The target is a YokE-like PH domain-containing protein from Bacillaceae.

Target sequence: MELERHQYVKFRREMDPINLEQKHIEDVCYVSLYEDKIVTEEQEYKIHQVFDLSYRMLSEEYGFFYLHTSKGVMTLNVKDEPIEFIKKFREVEQK

Starting nanobody, numbered sequentially along the chain: QVQLQESGGGLVQAGGSLRLSCAASGNTFSTKTFGWYRQAPGKEREFVAAIDTDGDTNYADSVKGRFTISRDNAKNTVYLQMNSLKPEDTAVYYCASRGKIYWGQGTQVTVSS

Structure prediction before any mutation:
């Protein structure tokens, strides 16, 4: 059962062959919280492998969401504060 | 609940070594993943190393080859052996585990040039 999700974006560049200009494209993705795991498009983490979550907003519509894991810090580009995701994460207990 | 207590920090010259310890109390130690993070003044906490329940380890690129994480399940203790220390390693080092909380209180490591 998915307990919570939060939107993040991935950036990529494409060349516009007509105008010979680079385009910046945002692909919409989700990070999902379950009782036993956190799932991104790139990686799945068992819940005990995720020590903490934090974030830093650079503007009202752009920031970083950090997953502090046993495999390193996973950084997600977010458009708003992941407050409800973090709140739900802290309610999940490891036994 | 798990409580973590770091120790072993101090002042050391560049090129020197320190071993940090993280004593864990409370819940079962052997079923938990542990990590070390560090935080320099004015910076975000950054990952240093982690050790999983199977003994598998992971390291930040900046410390790979210099630092070694290990665990002693009989003593409920996680270690961070830090060799070839650099001034850039100066920070408060935190032990981490997944529980209701927890980061430890931290131990200061200062590396002078």
């Amino acid at each position: 059962m998915e307990l919570e999700r939060h939107q993040y974006v991935k950036f990529r560049r494409e060349m516009d062959p007509i105008n010979l200009e680079q385009k910046h494209i945002e692909d919409v993705c989700y990070v999902s919280l379950y009782e036993d795991k956190i799932v991104t498009e790139e990686q799945e983490y068992k819940i005990h492998q995720v020590f903490d979550l934090s974030y830093r907003m650079l503007s009202e519509e752009y920031g970083f969401f950090y997953l502090h894991t046993s495999k390193g810090v996973m950084t997600l580009n977010v458009k708003d504060e992941p407050i409800e995701f973090i709140k739900k994460f802290r309610e999940v207990e490891q036994k | 609940q798990v409580q973590l207590q770091e120790s072993g920090g101090g002042l050391v010259q560049a090129g020197g070594s320190l071993r940090l310890s993280c004593a864990a109390s409370g819940n079962t130690f052997s079923t938990k993943t542990f990590g070390w993070y560090r935080q320099a003044p004015g910076k975000e906490r950054e990952f240093v190393a982690a050790i999983d329940t199977d003994g598998d380890t992971n390291y930040a690129d900046s410390v790979k080859g210099r630092f070694t994480i290990s665990r002693d399940n009989a003593k409920n203790t996680v270690y961070l052996q830090m060799n070839s220390l650099k001034p850039e390693d100066t920070a408060v080092y935190y032990c981490a585990s997944r529980g209701k909380i927890y980061w430890g209180q931290g131990t200061q490591v200062t590396v002078s040039s």

All structures and binding outcomes here are predictions from modeled interfaces, and none has been measured.

## Design 1: Lys32Thr

The edit Lys32Thr replaces a long, positive side chain in the binder's CDR1 with a short, neutral one. The starting nanobody has no reliably modeled position on the target, so the lysine has no known partners. The edit is predicted to impair binding. The complex remains uncertain, and the starting sequence stays the running best.

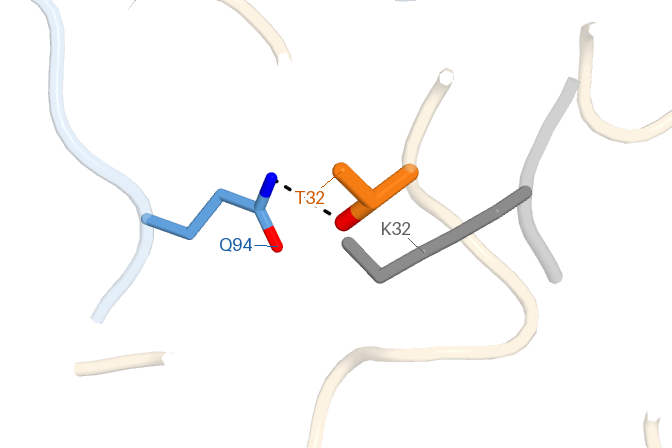
Lys32Thr near target Gln94, with the old side chain in gray, the new one in orange and target residues in blue. Each close-up shows one of several predicted models, with close polar atoms joined by dashes; some don't hold up in repeat predictions, and the text doesn't count them.

## Design 2: Gly35Thr and Gly99Glu

Two binder glycines, neither with established contacts, gain side chains through Gly35Thr in CDR1 and Gly99Glu in CDR3. This design ranks lower than the starting sequence. Replacing glycine restricts the backbone and adds bulk, but without a dependable complex neither effect can be tied to the result.

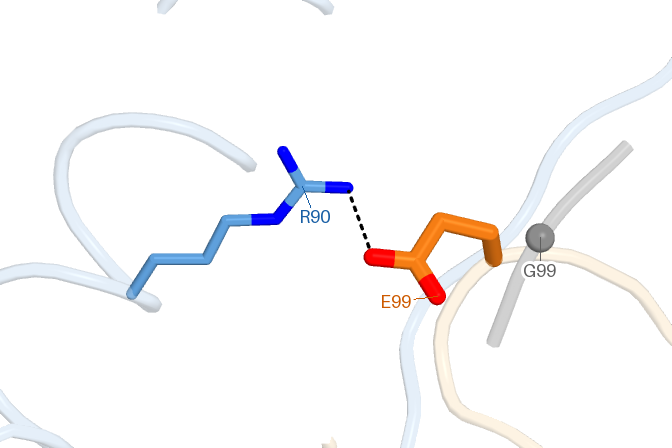
An overlay showing Gly99Glu with target Arg90.

## Design 3: Gly35Asn and Asn58His

Gly35Asn puts an amide in CDR1, while Asn58His exchanges an amide in CDR2 for a ring. Neither original residue has an identifiable partner. Predicted binding is weaker, and the nanobody still finds no convincing placement, so both edits are dropped.

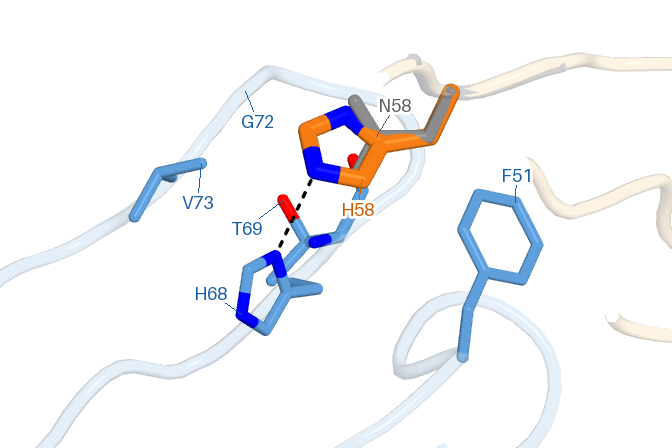
An overlay showing Asn58His with target Phe51, His68, Thr69, Gly72 and Val73.

## Design 4: Gly35Ile and Arg98Thr

Gly35Ile adds a branched hydrophobic group to CDR1, and Arg98Thr removes a positive charge from CDR3, again at sites whose contacts are undefined. The pair is predicted to impair binding. No trustworthy interface emerges to explain why.

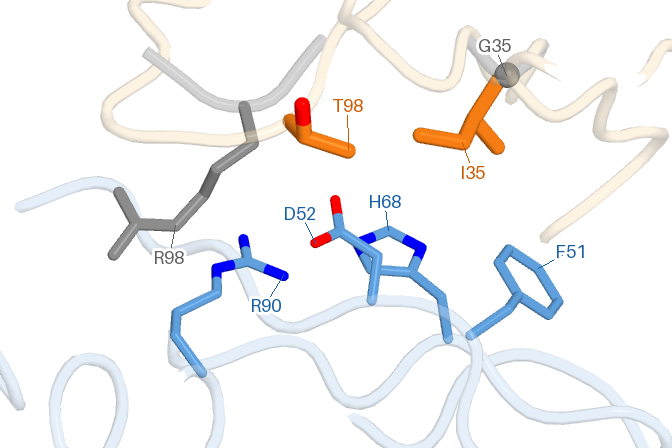
An overlay showing Arg98Thr and Gly35Ile with target Phe51, Asp52, His68 and Arg90.

## Design 5: Phe34Leu and Arg98His

Phe34Leu trades an aromatic ring in CDR1 for a smaller aliphatic group, and Arg98His gives CDR3 a shorter, mostly neutral residue. What the old side chains touch is unknown. The design ranks lower, and its placement is too uncertain to show which edit is responsible.

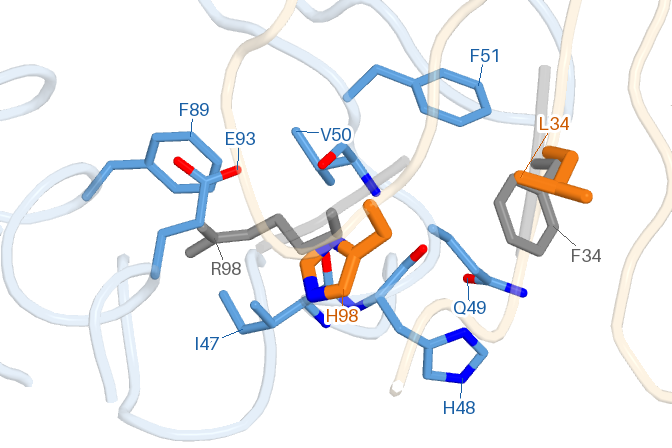
Arg98His and Phe34Leu with target Ile47, His48, Phe51 and Phe89.

## Design 6: Asp52Thr

Asp52Thr neutralizes an acidic residue in the binder's CDR2 that has no assigned contacts. Predicted binding weakens relative to the starting sequence, which remains the running best. The loss of charge may matter, although the unresolved complex offers no structural evidence.

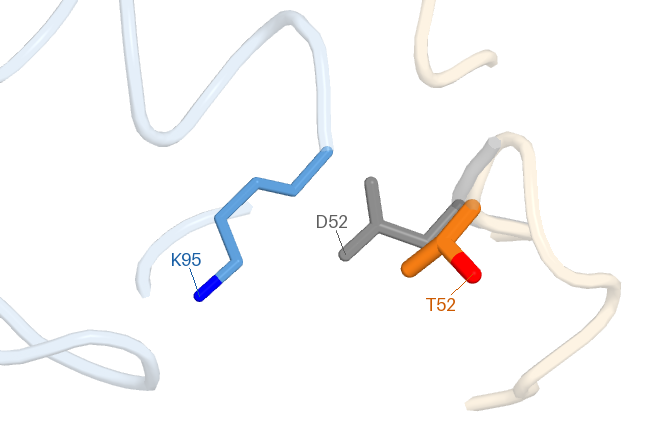
An overlay showing Asp52Thr with target Lys95.

## Design 7: Thr31Ser and Thr33Ala

Thr31Ser and Thr33Ala shrink two CDR1 threonines whose partners are likewise undefined. Together they are predicted to improve binding, and this design becomes the running best.

The nanobody now adopts a credible position. The backbone of its Ser31 hydrogen-bonds to target Gln94, and its Ala33 rests against target Phe51, a strand residue. Removing the branched side chains may let the loop approach this ring, though the two contributions cannot be separated.

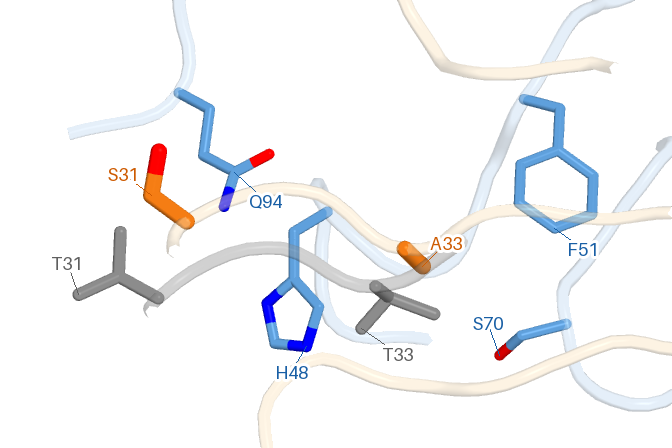
Thr33Ala and Thr31Ser with target His48, Phe51, Ser70 and Gln94.

## Design 8: Asp52Glu and Tyr102Val

Asp52Glu lengthens the CDR2 acid, which hydrogen-bonds to the target's helical His48 and Gln49. Tyr102Val shrinks a CDR3 residue that lies against the target's own Asp52. The design ranks higher, and both edits are carried forward.

Binder Glu52 now hydrogen-bonds to target Ser70, while Val102 touches target Phe51 as well as Asp52. The framework also engages: binder Tyr37 hydrogen-bonds to the backbone of target Thr69, and binder Phe47 meets target Ser70 and Lys71. Meanwhile, binder Ala50 loses contact with target Phe51, and binder Asn58 with target Lys71. These scattered changes suggest that the longer acid, the smaller CDR3 residue or both let the whole nanobody settle differently.

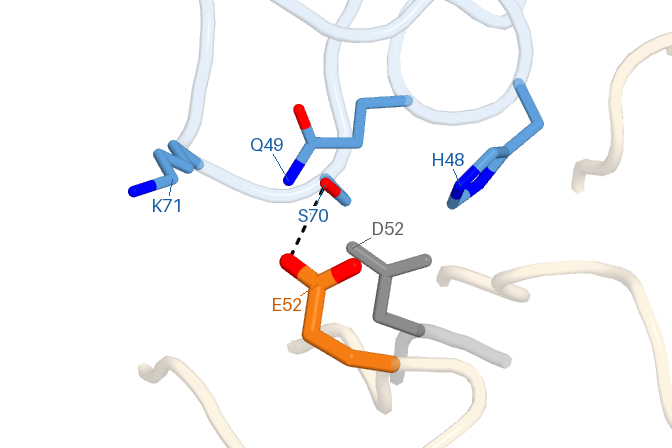
Asp52Glu with target His48, Gln49, Ser70 and Lys71.

## Design 9: Ser31Arg and Arg98Ser

Ser31Arg enlarges a residue that only grazes target His48 and Lys95. Arg98Ser shortens one that hydrogen-bonds to the target backbone at Ile47, Phe89 and Val92 and lies against Ile47, Phe89 and Gln94. Predicted binding is far weaker, and the defined placement is lost. Serine probably cannot bridge the backbone sites that arginine reaches, although the new bulk at binder position 31 may also interfere.

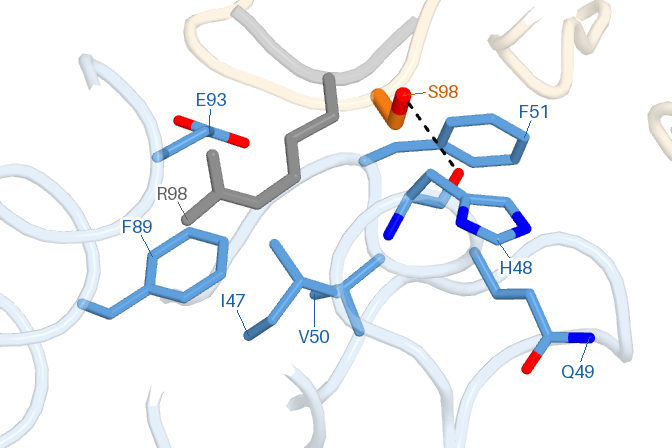
Arg98Ser with target Ile47, His48, Phe51 and Phe89.

## Design 10: Phe34Ile and Glu52Gln

Phe34Ile alters a residue in marginal contact with target Phe51, and Glu52Gln turns the acid bonded to target Ser70 into an amide. The design ranks far lower, with no reliable complex. Glutamine keeps the length but is a weaker hydrogen-bond acceptor than a carboxylate, which could explain the loss. An effect of the isoleucine is not excluded.

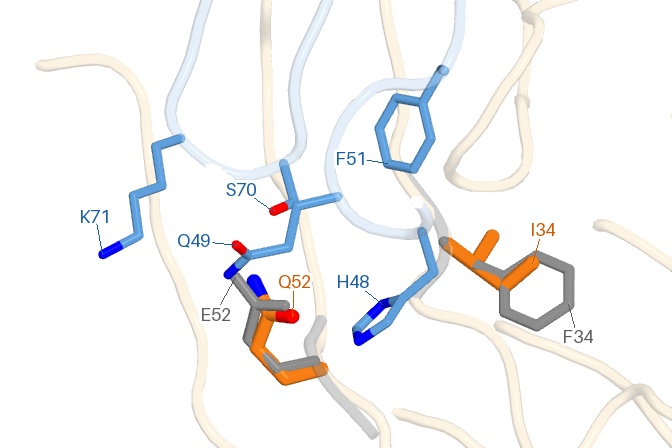
An overlay showing Glu52Gln and Phe34Ile with target Gln49, Phe51 and Ser70.

## Design 11: Ala33Tyr and Val102Phe

Ala33Tyr and Val102Phe introduce aromatic rings at two binder positions that touch target Phe51, the second also touching target Asp52. The edits are predicted to impair binding severely, and the model no longer settles on an interface. Rings can pack well against phenylalanine, but here one or both may be too large for the available space.

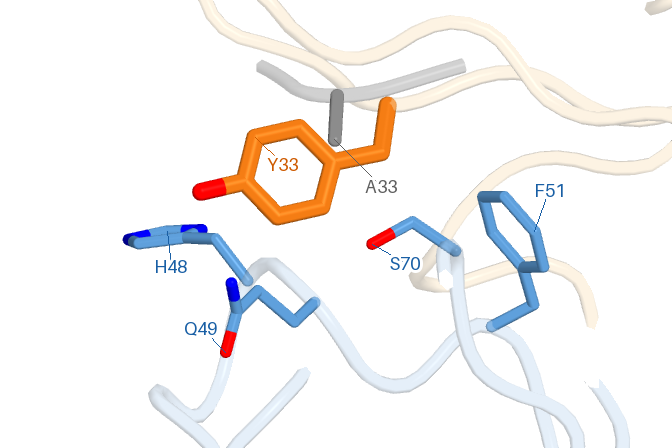
Ala33Tyr with target His48, Gln49, Phe51 and Ser70.

## Design 12: Ala33Ser

Ala33Ser adds a hydroxyl to the binder methyl group that rests on target Phe51. Predicted binding is stronger, making this the running best. The serine preserves that packing and gains a hydrogen bond to target His48. Because the edit stands alone, the gain belongs to serine, which seems small enough to fit beside the ring while serving a polar neighbor.

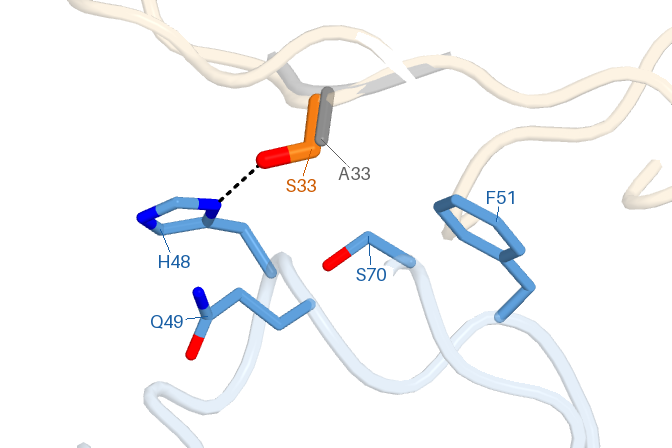
Ala33Ser with target His48, Gln49, Phe51 and Ser70.

## Design 13: Ser33Asp and Asn58Gly

Ser33Asp places a charge at the site contacting target His48 and Phe51. Asn58Gly strips the side chain from a CDR2 residue that hydrogen-bonds to the backbone of target Ser70. This design ranks much lower and cannot be placed with confidence. Burying a carboxylate against an aromatic ring is probably costly, and glycine may forfeit the bond to the target loop.

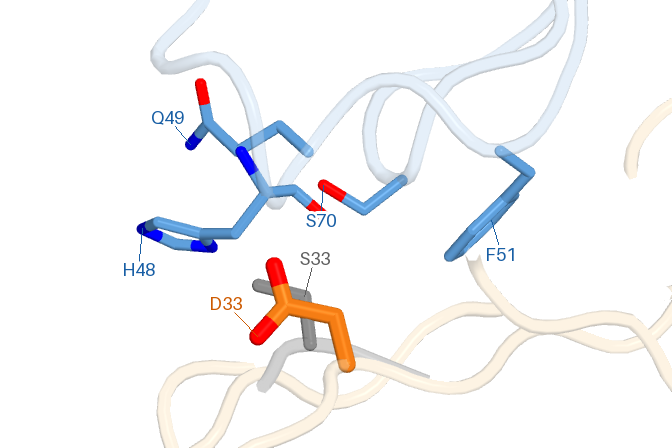
Ser33Asp with target His48, Gln49, Phe51 and Ser70.

## Design 14: Ala50Asp and Ser97Thr

Ala50Asp changes a CDR2 residue that sits against target Ser70, while Ser97Thr adds a methyl to a CDR3 residue that brushes target Phe51. Predicted binding falls sharply, leaving no dependable interface. The aspartate may crowd the target loop or repel the binder's own Glu52, but the threonine could share the blame.

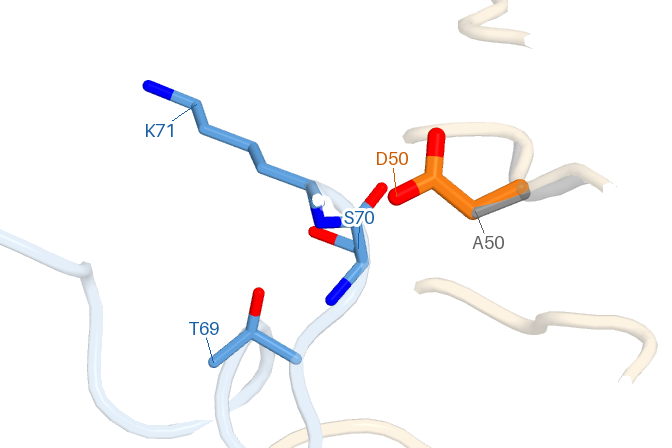
An overlay showing Ala50Asp with target Thr69, Ser70 and Lys71.

## Design 15: Thr53Asn and Arg98Leu

Thr53Asn edits a CDR2 residue with only a glancing contact to target His48. Arg98Leu replaces the arginine that bonds to the backbone of target Ile47, Phe89 and Val92 and packs against the first two. The pair is predicted to impair binding greatly, and the complex becomes uncertain. Leucine is hydrophobic like those neighbors, but its side chain donates no hydrogen bonds, which makes it the likelier cause.

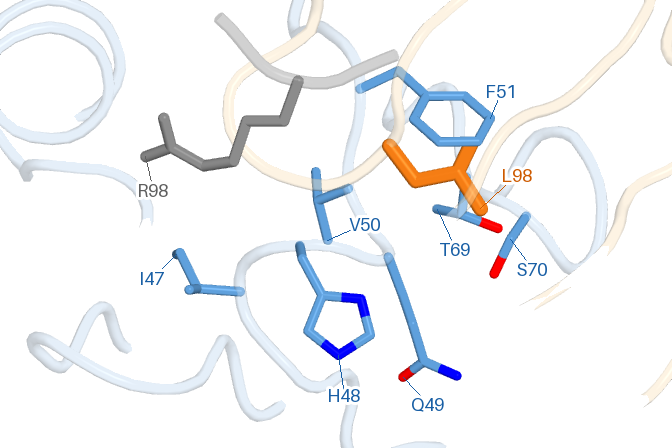
An overlay showing Arg98Leu with target Ile47, His48, Val50 and Phe51.

## Design 16: Gly35Tyr and Ala96Ser

Gly35Tyr puts a large ring where the binder just reaches target Phe51, and Ala96Ser makes a CDR3 residue packed against that same phenylalanine more polar. The design ranks far lower and loses its defined position. Tyrosine may fill the space that the target ring occupies, or the serine hydroxyl may be buried without a partner.

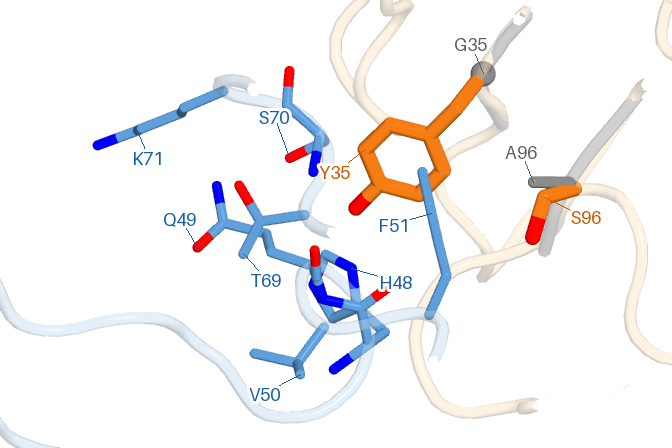
An overlay showing Gly35Tyr and Ala96Ser with target His48, Phe51, Thr69 and Ser70.

## Design 17: Phe34Val and Ile101Pro

Phe34Val shrinks the CDR1 residue that lightly touches target Phe51, and Ile101Pro changes a CDR3 residue with no persistent target contact. The edits are predicted to improve binding, and both enter the running best.

Valine still only grazes the target and proline makes no steady contact, so the contacts do not explain the gain. Altered packing within the nanobody or a stiffer CDR3 may be responsible.

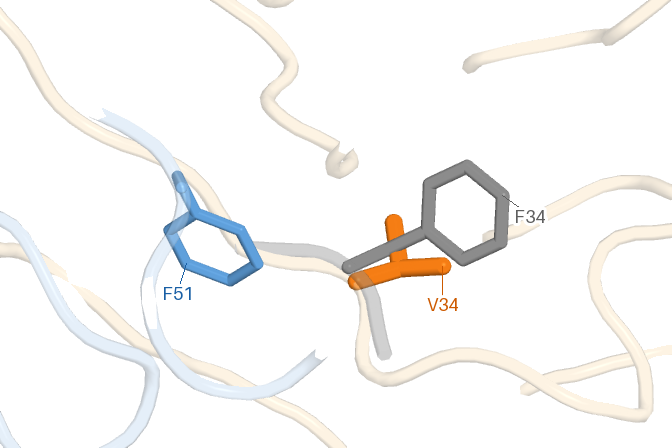
Phe34Val with target Phe51.

## Design 18: Glu52Ser and Arg98Lys

Glu52Ser shortens the acid that now hydrogen-bonds to target Gln49 and Ser70 and lies along Gln49. Arg98Lys replaces the residue that bonds to the backbone of target Ile47 and Phe89 and packs against both and Gln94. Predicted binding is much weaker, and no convincing complex remains. Serine lacks the reach and charge of glutamate, while lysine keeps a positive charge but lacks arginine's flat array of donors. Either loss could account for the result.

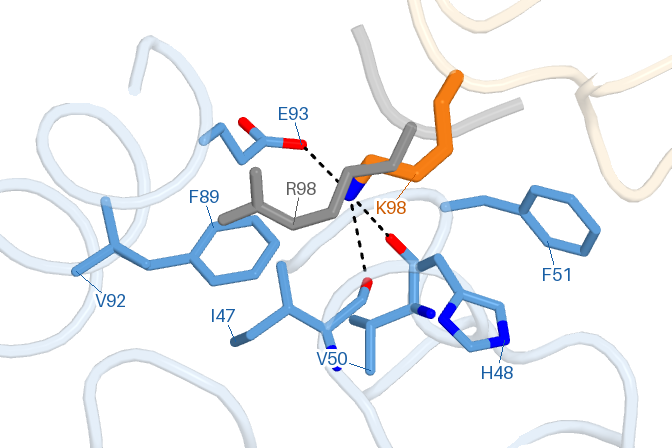
Arg98Lys with target Ile47, His48, Phe89 and Val92.

## The resulting interface

Design 17 is the best overall, with a confidently modeled interface and predicted binding far stronger than that of the starting nanobody. It carries Thr31Ser, Thr33Ser, Phe34Val, Asp52Glu, Ile101Pro and Tyr102Val.

Final sequence: QVQLQESGGGLVQAGGSLRLSCAASGNTFSSKSVGWYRQAPGKEREFVAAIETDGDTNYADSVKGRFTISRDNAKNTVYLQMNSLKPEDTAVYYCASRGKPVWGQGTQVTVSS

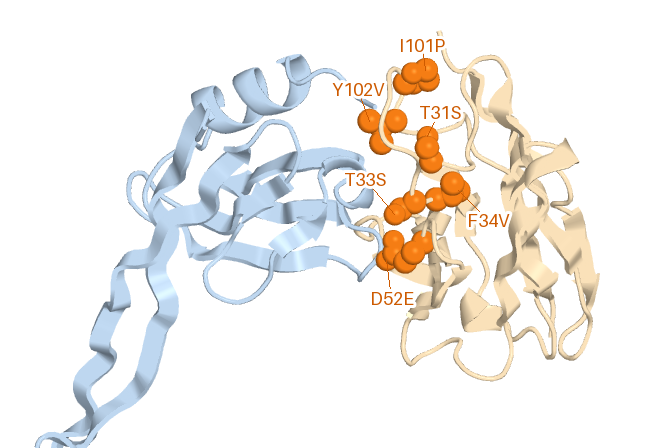
The final complex, with the target in pale blue, the binder in pale orange and side chains that differ from the start as orange spheres.

The predictions favor a binder that surrounds target Phe51 mainly with compact side chains: Ser33, Ala96 and Val102, with glycine retained at position 35. Serine outranks alanine at position 33, although its bond to target His48 is absent from the final model.

On either side, the models favor long, charged hydrogen-bonding residues. Binder Arg98 engages the backbone of target Ile47 and Phe89, supported by a bond from the Gly99 backbone to target Gln94. Binder Glu52 spans target Gln49 and Ser70, with Ala50 and Asn58 also meeting that serine.

The binder's framework contributes too, though these positions are untested. Tyr37 contacts target Phe51, His68, Thr69 and Val73, and Phe47 covers the target loop from Ser70 to Gly72. Trp103 hydrogen-bonds to target Asp52 and touches His68, while Glu44 forms a salt bridge with target Arg56.

Since most edits come in pairs, the cautions are provisional. The predictions favor keeping Arg98 and Glu52, and avoiding aromatic bulk at binder positions 33, 35 and 102 and negative charge at positions 33 and 50.